Q: What is the target, and what is the site like?

A: It is a ParB/Sulfiredoxin domain-containing protein, possibly a single domain of it. The site spans helices, loops and bits of strand, mixing aromatic and charged side chains. All structures and binding outcomes here are computational predictions, not experimental measurements.

Q: The target sequence is: MGKTYSVDALLDLTRNTPVVDFDLKRVTWMIDDDYDVKRMRAADISVPIIVTQLPTGEWVTLDGYHRVIKAAWQEKRKTIPAKIVTPQMLKTL

The starting antibody Fv, with its heavy chain (HC) and light chain (LC) each numbered sequentially, is: VH: QVQLVQSGAELKKPGSSVKVSCKASGYTSTSRLINWVKQAPGQGLEWIGRIVSGDSFTHYNQDFKDKATLTVDKSTNTAYMELSSLRSEDTAVYYCARLKFGSLPDWGQGTLVTVSS VL: DIQMTQSPSTLSASVGDRVTITCKASENLYRNLSWYQQKPGKAPKLLIYGISRLQTGVPSRFSGSGSGTDFTLTISSLQPDDFATYYCGQLDLFPFTFGQGTKVEVK

Backbone model:
């Protein structure tokens, strides 16, 4: 997935998508030194992240990068609420 | 190209402390994910802990929580590790390393700390 | 804590050999498995990250593979510059942990 998605479009797409407890280990591999500390500190980790699984098997965070960082590193949680979208759903955007 | 330059070798007596510095340059972001790693003579690599320079959040290996203190000076882009109550088993090369993509692509040159009576 | 066990501890090889080093984790890793090369008196150098991704500037004769608990570093044709000690490391969970090392030495 090289395509960038609008947050507003993702929120609309997932309006009725169920929220699940998602294993943070699946998405912390993407964390690097490019995050904004103020955004991370202000993030609300109760708000579901949006994730998809690539055909190659890895999970990517489409929305909620700073929530992932806060939940995993600051709050030291194992899970975070998430909405899972399929690549097929993403093609409608 | 991130560069991490560490302070020079230290010869210390048991019971003293030492503060090792790690100055970072070449970053384009405001955050720094600096990890510290111990390598005792002839031994492998042992993770000590990590500090996030933006908020000074720390995570320690439990084995080092009473030995090492990690700090950062944002104005100089310098991370520090202080080792307290030095003992002979603290003799090692200490590295700083930057985290990126779930790995450590950039390492300092190492600081030898020797503890002897 | 996730324990990382490498094998073999020492490997004797000749230039041109295919070299395989394995790394076993005490529990499933997700993705943050990396391989490092270290020469005497030098800092470790990242070779492979994310199990199989080649770090910039690393020769293509190096490759990584594996999943779950079993991971492999392969050097397809050993070169003189490749005699060194190799470490795997996991950065999925605190505390981050490394294998004990594999020394690749001249046969």
């Amino acid at each position: 997935m090289g395509k960038t998605y609008s947050v507003d479009a993702l929120l609309d797409l997932t309006r009725n998508t169920p929220v699940v407890d998602f294993d943070l280990k699946r998405v912390t591999w993407m964390i690097d030194d490019d995050y904004d500390v103020k955004r991370m500190r202000a993030a609300d980790i109760s708000v579901p992240i949006i994730v998809t699984q690539l055909p190659t098997g890895e999970w990517v965070t489409l929305d909620g990068y700073h929530r992932v960082i806060k939940a995993a590193w600051q709050e030291k949680r194992k899970t975070i609420p998430a909405k899972i979208v399929t690549p097929q759903m993403l093609k409608t955007l | 190209q991130v560069q991490l330059v560490q302070s020079g070798a230290e010869l210390k007596k048991p019971g003293s402390s030492v503060k090792v510095s790690c100055k970072a340059s070449g970053y384009t972001s405001t955050s720094r994910l600096i990890n510290w790693v111990k390598q005792a003579p002839g031994q492998g690599l042992e993770w000590i802990g990590r500090i996030v320079s933006g908020d000074s959040f720390t995570h320690y290996n439990q084995d080092f929580k009473d030995k090492a203190t990690l700090t950062v000076d944002k104005s100089t882009n310098t991370a520090y590790m202080e080792l307290s109550s030095l003992r002979s088993e603290d003799t090692a090369v200490y590295y700083c390393a930057r985290l990126k993509f779930g790995s450590l692509p950039d390492w300092g040159q190492g600081t030898l700390v020797t503890v002897s009576s | 804590d996730i324990q990382m066990t490498q094998s073999p501890s020492t490997l004797s090889a000749s230039v041109g050999d295919r070299v395989t080093i394995t790394c076993k984790a005490s529990e499933n890793l997700y993705r943050n498995l990396s391989w490092y090369q270290q020469k005497p008196g030098k800092a470790p150098k990242l070779l492979i990250y994310g199990i199989s991704r080649l770090q910039t500037g690393v020769p293509s004769r190096f490759s990584g593979s594996g999943s779950g608990t079993d991971f492999t570093l392969t050097i397809s044709s050993l070169q003189p510059d490749d005699f060194a000690t190799y470490y795997c490391g996991q950065l999925d969970l605190f505390p981050f942990t490394f294998g004990q090392g594999t020394k690749v030495e001249v046969k």

What does HC D55N + T58V do?

A: It ranks worse than the start, which remains the baseline. Neither design has a reliable pose, so contacts cannot explain the effect of these CDR-H2 substitutions.

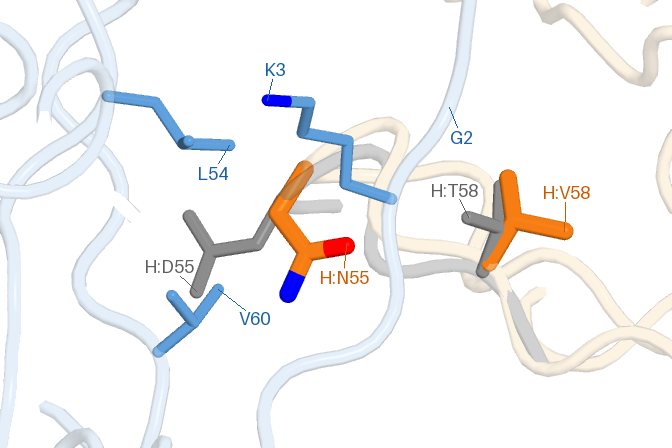
HC D55N + T58V near target Gly2, Lys3, Leu54 and Val60, the old binder overlaid on the new pose, with old side chains gray, new ones orange and target residues blue. Only one of the repeated predictions is pictured each time, with dashes for its possible hydrogen bonds; the text follows the consensus of the predictions, so the two can differ.

Q: And HC T30I + F57P?

A: The calculation disfavors it. Proline could constrain CDR-H2, but with placement still uncertain, neither that nor the CDR-H1 isoleucine can be blamed.

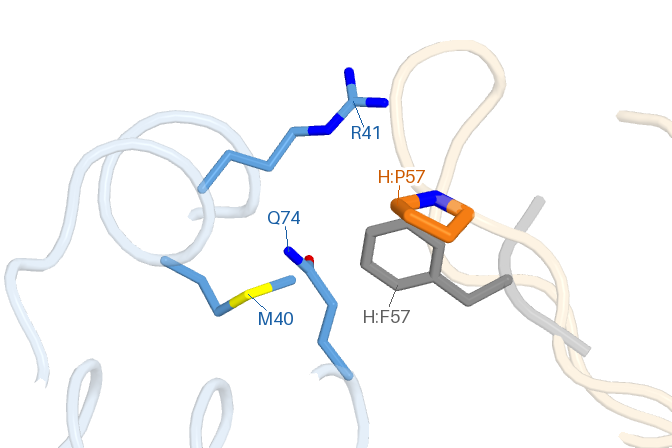
HC F57P with target Met40, Arg41 and Gln74.

Q: What about HC K100R?

A: Predicted affinity is essentially unchanged. CDR-H3 keeps its positive charge, the pose stays unresolved, and the start remains the baseline.

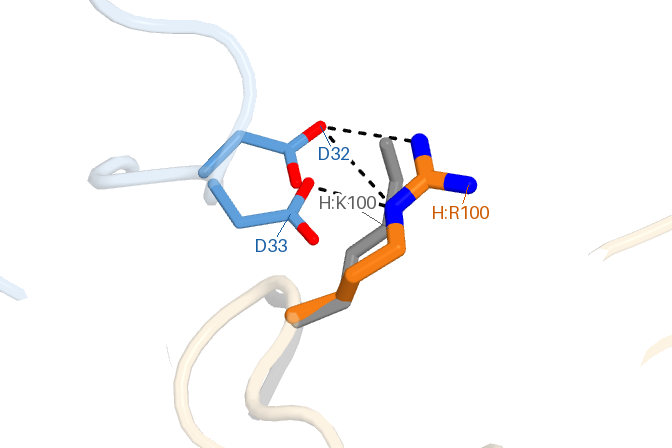
HC K100R with target Asp32 and Asp33.

Q: How does LC R31N fare?

A: It is a better predicted binder and becomes the baseline. A credible pose emerges, with Asn31 of CDR-L1 against target Trp29 and Glu58. A short, neutral side chain may fit there more easily than arginine.

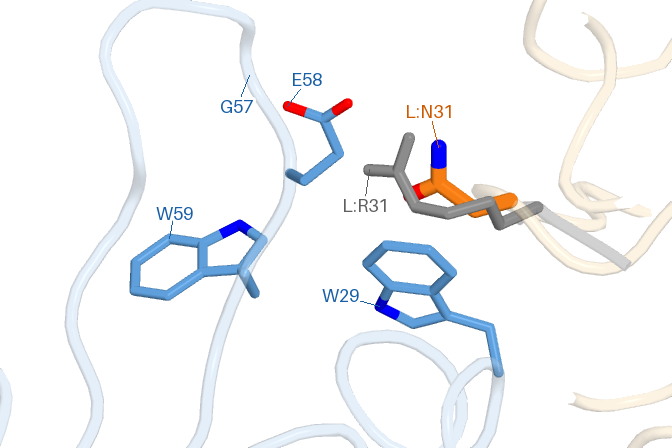
LC R31N with target Trp29, Gly57, Glu58 and Trp59.

Q: What happens with HC K100R + LC F94W?

A: Predicted affinity rises, and both are carried forward. HC Lys100 rests against target Asp32, whereas arginine also forms a salt bridge with it. In CDR-L3, the larger tryptophan keeps phenylalanine's contact with target Trp73 and reaches Lys76. Either could help, since the earlier neutral result for K100R comes from a different background.

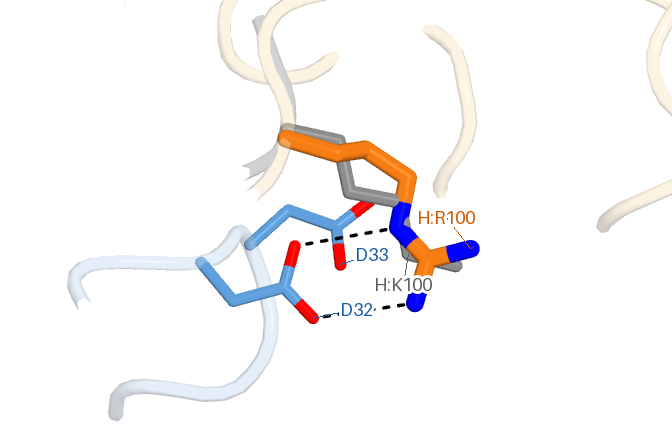
HC K100R with target Asp32 and Asp33.

Q: And HC R50H + G102A with LC Y30F + L93D?

A: This variant ranks far worse, with no dependable pose. In the baseline, HC Arg50 lies against target Trp73, HC Gly102 grazes Trp29 and Ile31, and LC Leu93 meets Ala72. LC Tyr30 hydrogen-bonds to target Asp23, which phenylalanine's side chain cannot do. That loss, or a charge replacing leucine, could be costly, but neither is isolated.

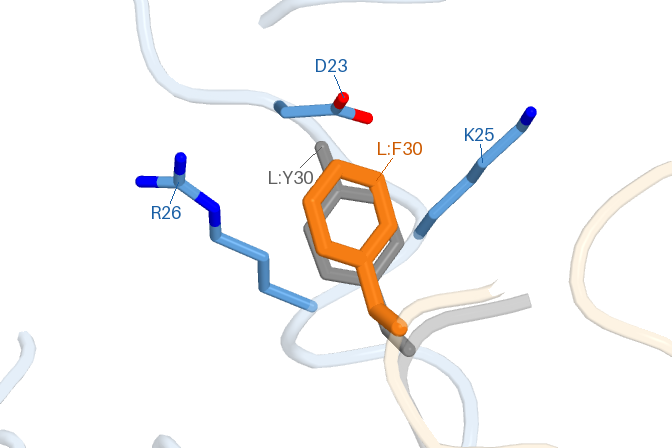
LC Y30F with target Asp23, Lys25 and Arg26.

Q: What of HC D55R + F57M + F101W with LC L93F?

A: Predicted affinity falls sharply, and the model cannot place the antibody reliably. Baseline HC Asp55 pairs with target Arg41, so arginine might bring repulsion. The other substitutions alter residues that meet the target: HC Phe57 at Gln74, HC Phe101 at Met30 through Asp32, and LC Leu93 at Ala72. Any could contribute.

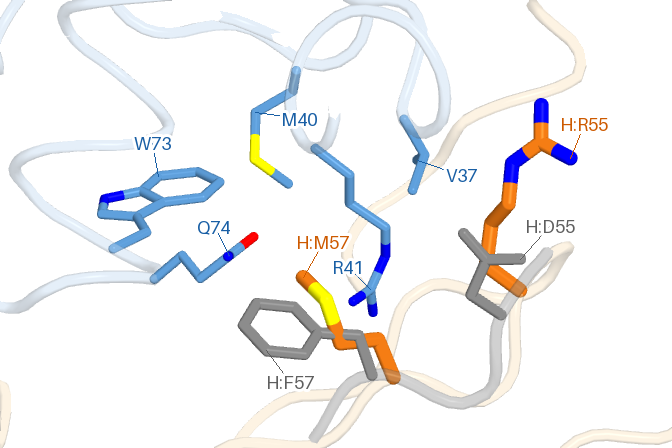
HC D55R + F57M overlaid on the earlier design's pose, with target Val37, Met40, Arg41, Trp73 and Gln74.

Q: How about HC F57W + LC R53F?

A: It ranks about level, so the baseline stays. HC Trp57 adds target Met40 to the Gln74 contact. In CDR-L2, Phe53 gives up arginine's packing on target Trp29 and salt bridge to Glu58. The gain and losses may cancel.

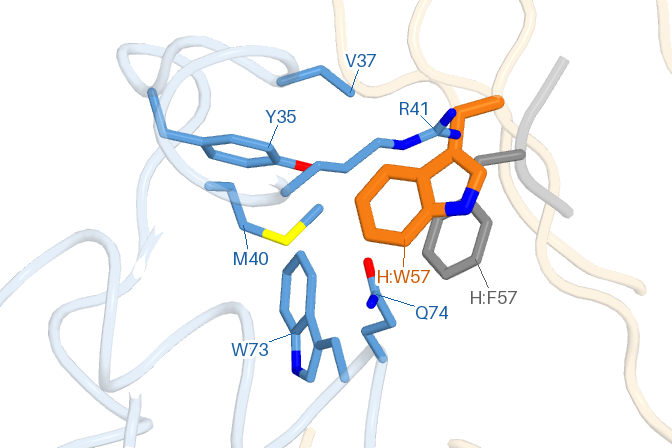
HC F57W with target Tyr35, Val37, Met40, Arg41, Trp73 and Gln74.

Q: And HC R32Y + LC N32F?

A: It is a much poorer predicted binder, without a trustworthy pose. Baseline HC Arg32 only brushes target Asp33, but LC Asn32 hydrogen-bonds to the backbone of Lys25 and Trp29. Phenylalanine cannot replace those bonds, making it the likelier, though unproven, cause.

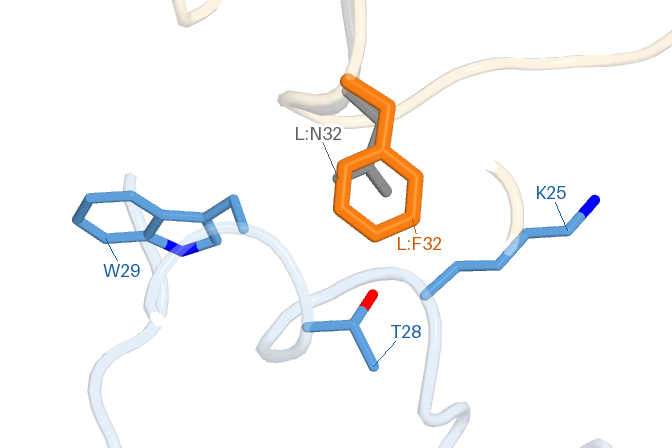
LC N32F with target Lys25, Thr28 and Trp29.

Q: What does HC V52I do?

A: Predicted affinity holds steady, and valine stays. This CDR-H2 valine skims target Tyr35 and Val37, while isoleucine packs against Tyr35 and Trp73. The extra hydrophobic contact brings no evident benefit.

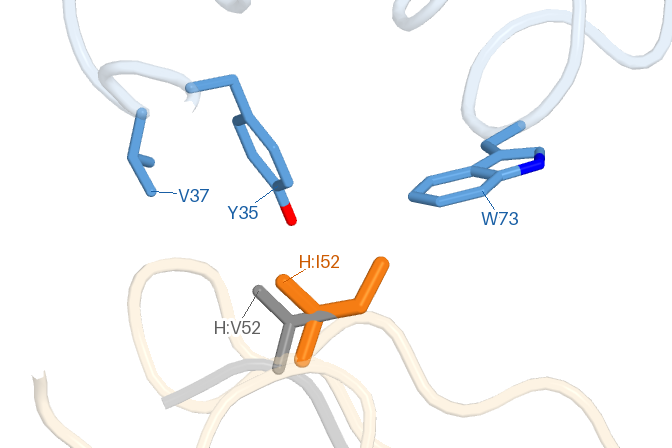
HC V52I with target Tyr35, Val37 and Trp73.

Q: What about HC S31N + D55A + F101R with LC L91Q?

A: The calculation favors it, and it becomes the baseline. Where serine has no stable contact, HC Asn31 hydrogen-bonds to the backbone of target Asp33 and Tyr35. HC Arg101 keeps the backbone bond to target Ile31, loses Met30 and gains a salt bridge to Asp32, suiting this acidic loop.

HC Ala55 gives up target Val37 and the Arg41 salt bridge, so these appear dispensable here. LC Gln91 newly grazes target Thr28 and Trp73. Elsewhere, HC Val52 and Phe57 gain contact with target Trp73, and LC Leu93 with Leu24. No single substitution can take the credit.

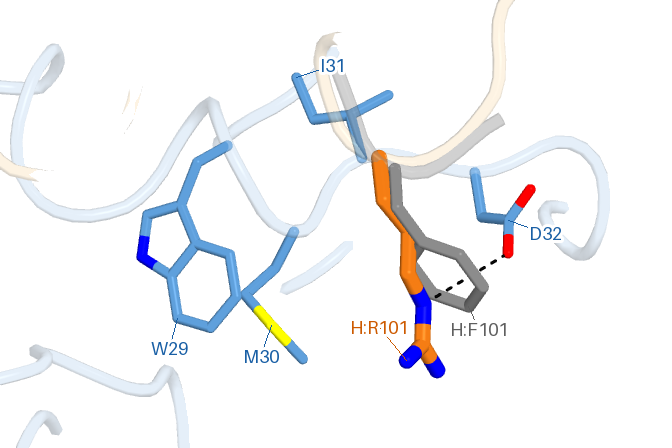
HC F101R with target Trp29, Met30, Ile31 and Asp32.

Q: And HC H59W?

A: Predicted affinity decreases steeply. Tryptophan in this CDR-H2 position touches target Ala72, Trp73 and Lys76, but lacks histidine's hydrogen bond to the Trp73 backbone. LC Asn32 also loses its bond to the target Lys25 backbone, suggesting that the bulk shifts the fit.

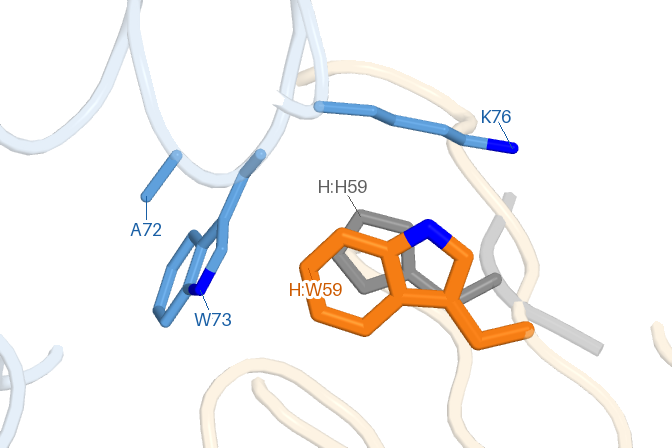
HC H59W with target Ala72, Trp73 and Lys76.

Q: How does LC L29A compare?

A: It ranks better and is carried forward. Leucine makes no lasting target contact, alanine just reaches Lys25, and LC Asn31 loses contact with target Glu58. These changes hardly explain the gain; perhaps CDR-L1 settles differently around a smaller residue.

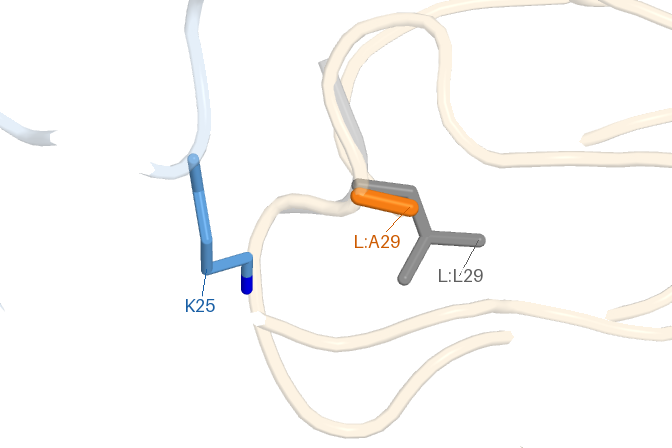
LC L29A with target Lys25.

Q: What happens with HC V52W?

A: It is a poorer predicted binder. Valine only skims target Tyr35, whereas tryptophan presses against Tyr35, Met40 and Ile69, and HC Leu33 loses its own Tyr35 contact. With isoleucine tolerated earlier, the position seems to accept modest growth, while a large ring may displace a neighbor.

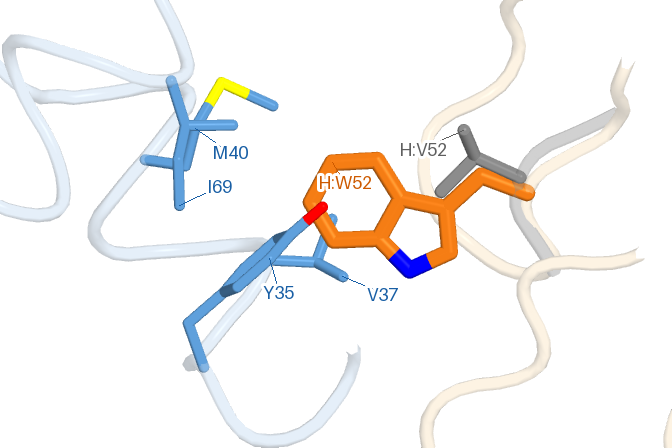
HC V52W with target Tyr35, Val37, Met40 and Ile69.

Q: And LC Y30N?

A: The calculation strongly disfavors it, and no convincing pose remains. Tyrosine hydrogen-bonds to target Asp23 and lies along Lys25 and Arg26. Asparagine is polar but probably too short to do both jobs.

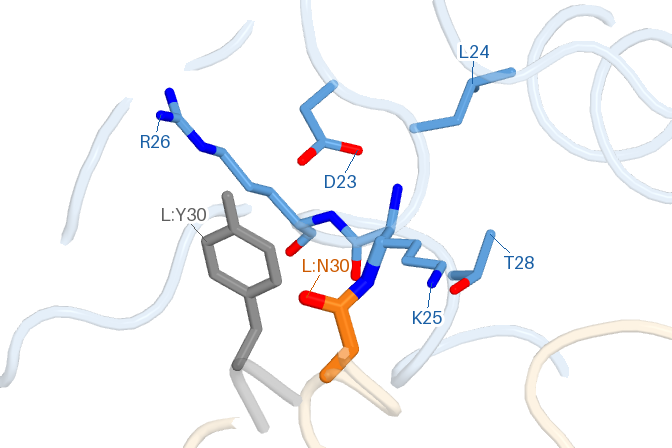
LC Y30N with target Asp23, Leu24, Lys25, Arg26 and Thr28.

Q: Which design is best overall?

A: The one with HC S31N + D55A + K100R + F101R and LC L29A + R31N + L91Q + F94W. It ranks far better than the start, with moderate confidence in its predicted interface.

Its sequence is: VH: QVQLVQSGAELKKPGSSVKVSCKASGYTSTNRLINWVKQAPGQGLEWIGRIVSGASFTHYNQDFKDKATLTVDKSTNTAYMELSSLRSEDTAVYYCARLRRGSLPDWGQGTLVTVSS VL: DIQMTQSPSTLSASVGDRVTITCKASENAYNNLSWYQQKPGKAPKLLIYGISRLQTGVPSRFSGSGSGTDFTLTISSLQPDDFATYYCGQQDLWPFTFGQGTKVEVK

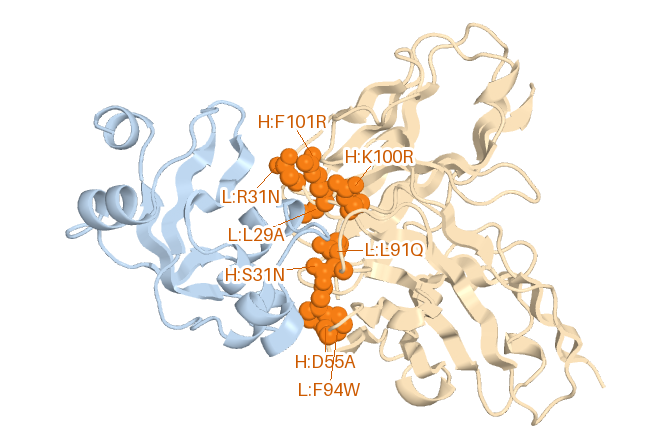
The final complex, with the target pale blue, the binder pale orange and side chains that differ from the start as orange spheres.

Q: What does this target want from a binder?

A: The predictions favor positive charge at its acidic loop, where HC Arg100 and Arg101 pair with Asp32, and HC Arg98 with Asp33. Around target Trp73, they favor hydrophobic side chains: HC Leu33, Phe57 and Leu99, and LC Trp94, with LC Leu93 alongside.

Compact polar residues suit the exposed target backbone, as with HC Asn31, HC His59 and LC Asn32. LC Tyr30 supplies a ring and hydroxyl near target Asp23, while LC Asp92 and Arg53 pair with target Lys25 and Glu58. At LC 29 and 31, alanine and asparagine are preferred to the larger originals.

The calculations argue against tryptophan at HC 52 or 59, shortening LC Tyr30 and, less certainly, phenylalanine at LC 32. Added bulk tends not to pay here when it costs existing hydrogen bonds or packing.